# Designing a minibinder against flavin mononucleotide-binding protein

Target, flavin mononucleotide-binding protein: MIRDLNKKECLKMLSENYIGHLAYVYNNSPFVIPITYYYDQKNITVIGYSGEGHKTKALRLNNAIALEVCEIQSINNWQSILIQGTFHELDGATAKYQLHQFSLGVKKLVSKKEDKDLNFINEFSGKVNFEAVPIVYILKIEEITGKIRKPI

Starting minibinder: NREERKRRIVRRLLRQFEENLRELFAAALRGEVSDERVEANYEGLIMPMIHQLFLSGFDDEEVDEPEREARRLFRRELREYRRERARRRRQ

All structures and binding effects described here were predicted by computation, and none is an experimental finding.

## 1. A40K + D60L

The first mutant, A40K + D60L, was predicted to bind more tightly than the starting design and became the running best. In the binder's third helix, D60 had touched and hydrogen-bonded to target H100. Leucine gave up that bond but lay against target K96, Y97 and H100, whose aliphatic and ring surfaces plausibly suit a nonpolar partner. In the second helix, A40 had grazed target V133, whereas K40 sat near the like-charged target R60. Binder N41 also lost contact with V133. The leucine offered the likelier explanation for the gain, although neither swap was tested alone.

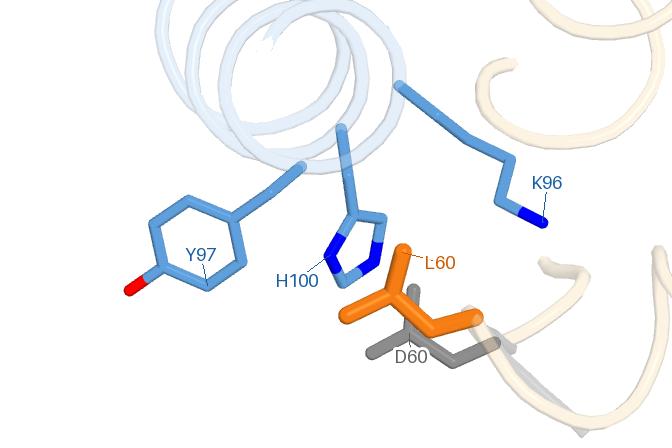
D60L beside target K96, Y97 and H100, with the old side chain in gray, the new one in orange and target residues in blue. Dashes in these pictures mark polar contacts in a single prediction; only those that persist from model to model count as bonds in the text.

## 2. L13M + F54R

With L13M + F54R, the modelled interaction became much weaker, and the running best stayed as it was. L13, in the binder's first helix, had rested on target F120, while F54, in the second, had covered target K96, L99 and H100. The mutant could not be placed reliably, so its contacts were unknown. Replacing an aromatic ring with a positive charge near K96 may have been the greater disruption.

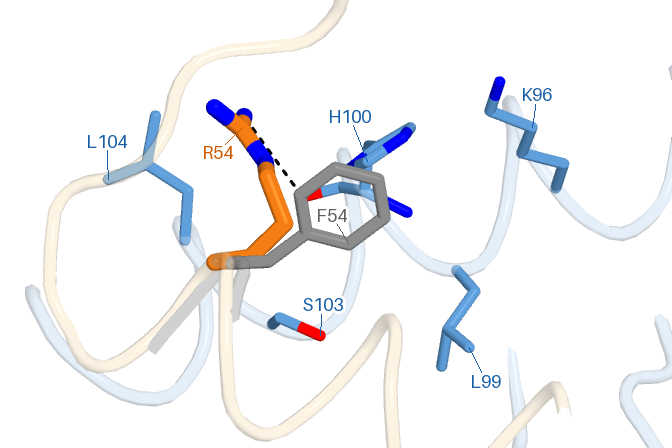
F54R with target K96, L99, H100, S103 and L104.

## 3. A27D + G44A

A27D + G44A was predicted to weaken binding and was discarded. A27, in the binder's first helix, had pressed against target F130, but aspartate made no lasting contact, perhaps because a carboxylate is a poor partner for a phenyl ring. In the second helix, G44 had skimmed target V133 and P134, and alanine settled against V133. Binder N20 and Q52 lost their respective contacts with target V128 and F120, suggesting that the disturbance spread along the interface.

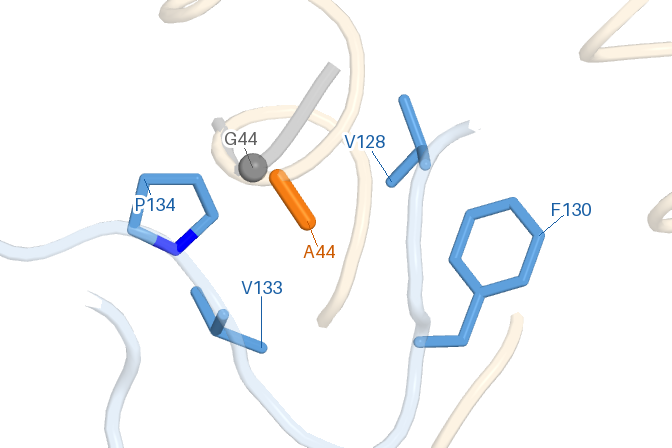
G44A with target V128, F130, V133 and P134.

## 4. K40Q + M47Q

The mutant K40Q + M47Q was predicted to bind more weakly, so neither swap was kept. Q40 removed the like-charge pairing with target R60 but found no steady partner. Further along the second helix, M47 had loosely touched a largely nonpolar patch including target Y49, A95 and L99. Glutamine brushed those residues and target P134, I135 and V136 without fitting closely. An amide may have been too polar for this patch.

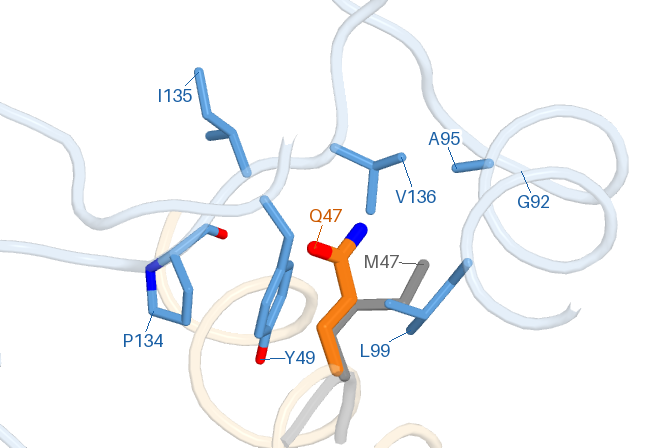
M47Q among target Y49, G92, A95, L99, P134, I135 and V136.

## 5. L45M + Q52A

L45M + Q52A left predicted binding about the same, and the running best was retained. Both swaps lay in the binder's second helix. Methionine lost the contact L45 had made with target V128. Q52 had leaned on target F120 and I121 and hydrogen-bonded to the I121 backbone, whereas alanine only grazed target F124. These contacts apparently contributed little overall.

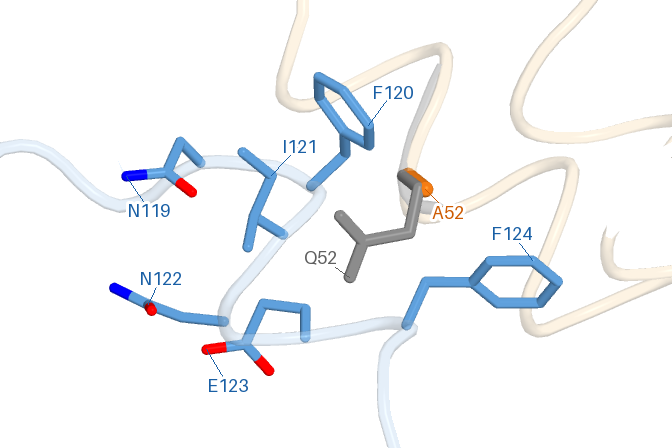
Q52A beside the target stretch from N119 to F124.

## 6. K40Q + F54Y

The modelled interaction weakened with K40Q + F54Y, which was set aside. Q40 again had no steady partner. Tyrosine preserved the contacts of F54 with target L99 and H100 but exchanged packing against target K96 for a hydrogen bond to its backbone. Binder N41, Q52 and L60 lost packing against target F130, F120 and K96, respectively. Accommodating the hydroxyl may have shifted the binder, although K40Q, shared with mutant 4, could also have been responsible.

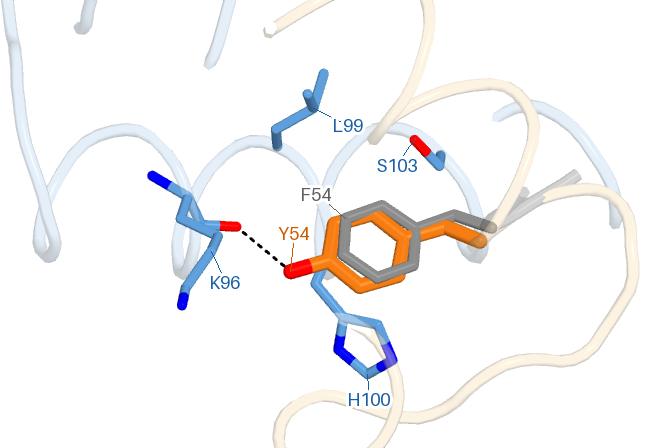
F54Y with target K96, L99, H100 and S103.

## 7. K40R + L73I

Predicted binding was essentially unchanged by K40R + L73I, and the pair was not adopted. Arginine formed a salt bridge with target E52 but, like lysine, remained near target R60, so attraction and repulsion may have offset each other. Position 73, in the binder's third helix, made no steady target contact with either side chain.

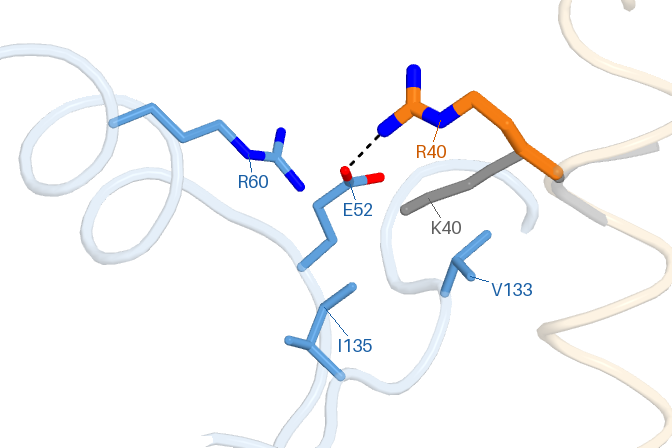
K40R with target E52, R60, V133 and I135.

## 8. K40N + F54L

K40N + F54L was predicted to weaken binding sharply, leaving the running best in place. Asparagine escaped the repulsion from target R60 but made no lasting contact. L54 still reached target L99 and H100, though no longer K96. Binder H51 lost packing against target F102 and S103, and binder N41 against target F130. The broad ring of F54 may have helped seat the second helix in a way that leucine could not.

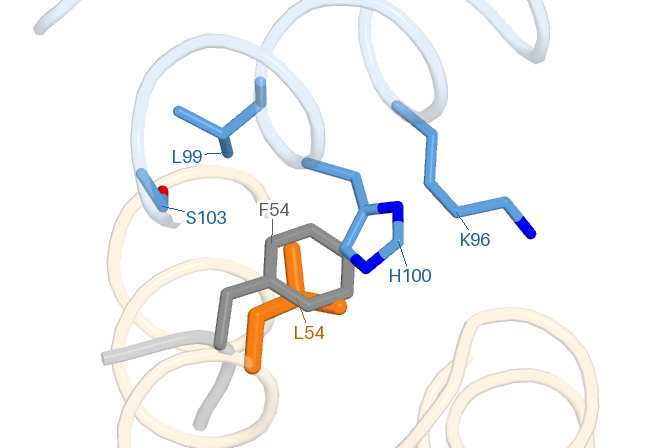
F54L with target K96, L99, H100 and S103.

## 9. L60K + E67R

The mutant L60K + E67R was predicted to bind far more weakly and was dropped. Both swaps put positive charge on the binder's third helix, where L60 had lain against target K96, Y97 and H100 and E67 had formed a salt bridge with K96. No dependable binding arrangement emerged. Repulsion from K96, together with the loss of a nonpolar contact, was a reasonable explanation.

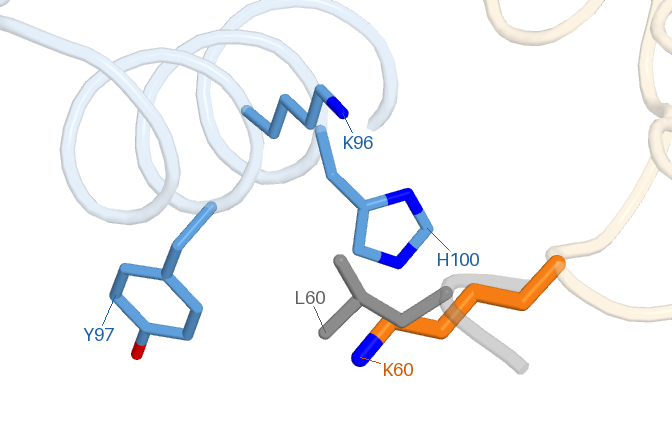
L60K with target K96, Y97 and H100.

## 10. G44I + L60N

G44I + L60N greatly weakened the modelled interaction and was not carried forward. Isoleucine pressed against target V133 and P134, which glycine had only skimmed, yet binder N41 and Q52 lost packing against target F130 and F120. As in mutant 3, added bulk at position 44 may have displaced the helix. N60 touched and hydrogen-bonded to target H100, much as the original aspartate had, but gave up leucine's contacts with target K96 and Y97.

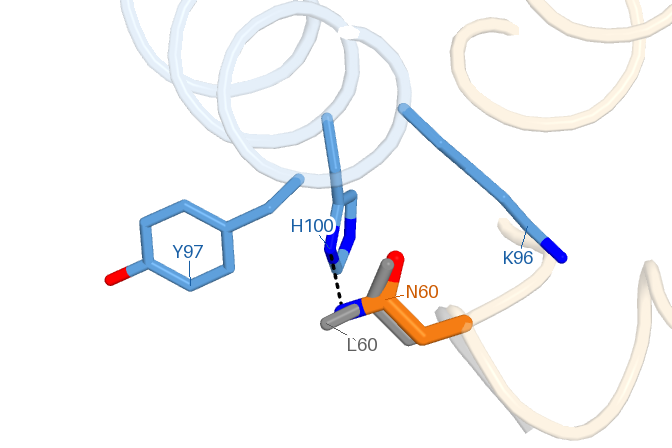
L60N with target K96, Y97 and H100.

## 11. E23D + R37Y

E23D + R37Y made little difference to predicted binding, so the running best stood. In the binder's first helix, the shorter D23 only just reached target F130, on which E23 had rested. In the second, tyrosine lost the salt bridge from R37 to target E52 but kept a hydrogen bond to the F130 backbone. It also lay against F130, while binder N41 stopped doing so. The new aromatic contact may have compensated for these losses.

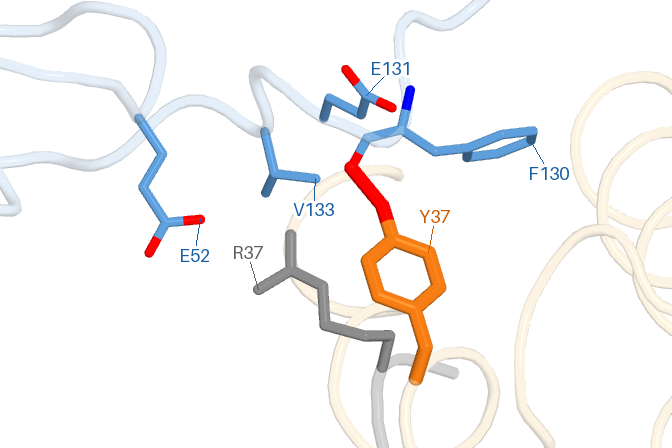
R37Y with target E52, F130, E131 and V133.

## 12. M47L + P48R

M47L + P48R was predicted to strengthen binding, and this mutant became the running best. Leucine replaced the loose contacts of M47 with closer packing against the nonpolar target L99 and V136. P48 had rested on target F124 and P134, whereas arginine hydrogen-bonded to the backbones of target F124 and G126 and lay along V128. Binder F54 lost its contact with target K96. Removing proline, which cannot donate a backbone hydrogen bond, may also have steadied the binder's second helix. The contributions of the two swaps were not separated.

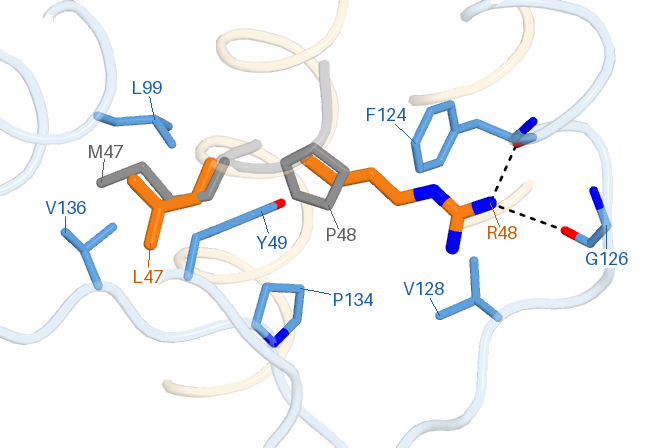
P48R and M47L with target Y49, L99, F124, G126, V128, P134 and V136.

## 13. S56E + R89G

Against the new running best, S56E + R89G was predicted to bind about equally well and was not kept. Neither position 56, in the binder's second helix, nor position 89, near the end of the third, had a steady target partner before or after. Binder L55 gained a contact with target I121, without evident benefit.

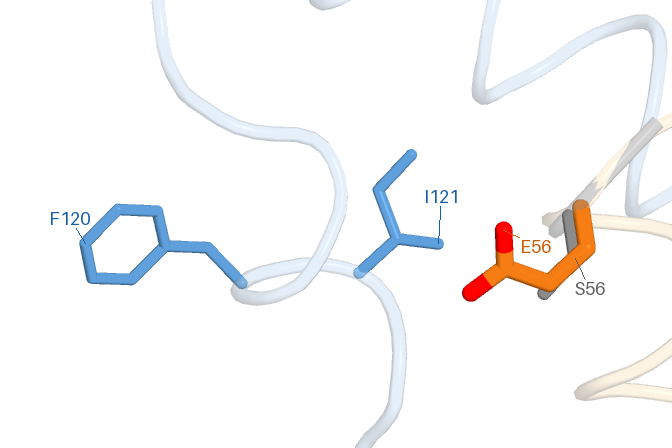
S56E with target F120 and I121.

## 14. R48K + F58Y

The modelled interaction held roughly level with R48K + F58Y, and the running best was unchanged. Lysine lost arginine's backbone hydrogen bonds and only brushed target Y49 and P134. Both K48 and binder L45 lacked the earlier packing against target V128. Loop position 58 of the binder grazed target H100 with either ring. The R48 hydrogen bonds thus seemed dispensable, suggesting that mutant 12 owed more to L47 or to the removal of proline.

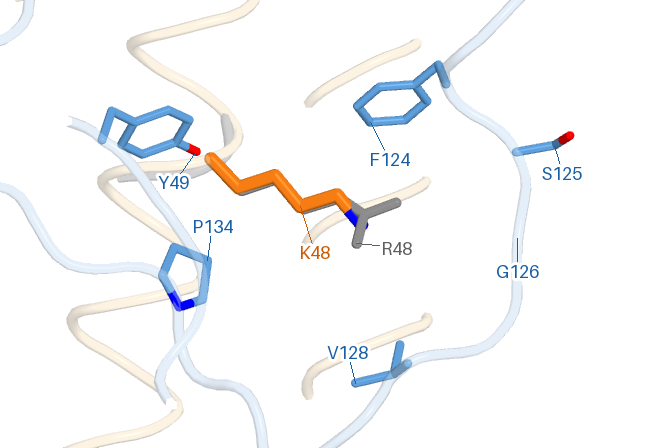
R48K with target Y49, F124, S125, G126, V128 and P134.

## 15. N41Y + F54M

For N41Y + F54M, predicted binding was much weaker, and both swaps were discarded. In the binder's second helix, Y41 lay against target F130 and V133 but lacked the hydrogen bond from N41 to the F130 backbone. M54 kept the contacts of F54 with target L99 and H100 while losing S103. Binder I50 gained contact with L99, and binder E23 lost contact with F130. Either the missing hydrogen bond or the missing ring at position 54 could have accounted for the decline.

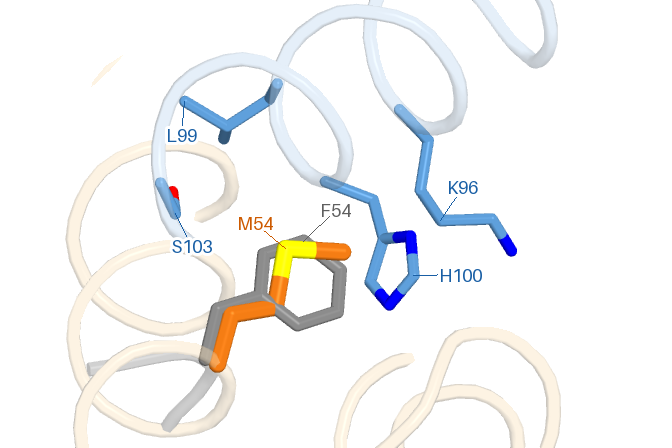
F54M with target K96, L99, H100 and S103.

## The final design and the target's preferences

The best design overall was mutant 12, carrying A40K + M47L + P48R + D60L. It was predicted to bind far more tightly than the starting design, with a confidently modelled interface.

Final sequence: NREERKRRIVRRLLRQFEENLRELFAAALRGEVSDERVEKNYEGLILRMIHQLFLSGFDLEEVDEPEREARRLFRRELREYRRERARRRRQ

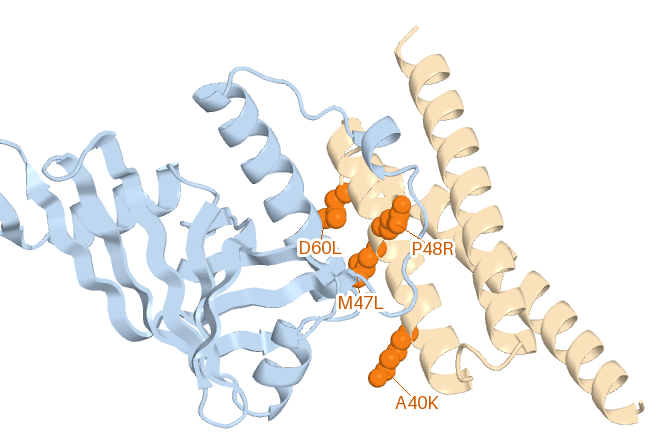
The final complex, with the target in pale blue, the binder in pale orange and side chains that differ from the start as orange spheres.

Along the target helix bearing K96, L99 and H100, the predictions favored nonpolar binder side chains: leucine at 47, phenylalanine at 54 and leucine at 60. Every mutant that replaced F54 fared worse, although each carried a second swap. Binder D64 and E67 formed salt bridges with K96, and adding positive charge nearby accompanied large predicted losses. Binder H51 and L55, never varied, engaged target S103, with L55 also reaching K107.

Around target F130 and V133, the predictions favored a small nonpolar residue at binder position 27, glycine at 44, and an N41 able to hydrogen-bond to the target backbone. Lysine or arginine at 40 fared better than the neutral amides, though the contacts did not explain why and other swaps were always present. Position 48 accepted either arginine or lysine, and positions 23, 37, 45 and 52 tolerated the swaps tried. The changes to avoid, on these predictions, were polar groups on the nonpolar patches, positive charge facing K96, loss of the F54 ring and extra bulk at position 44.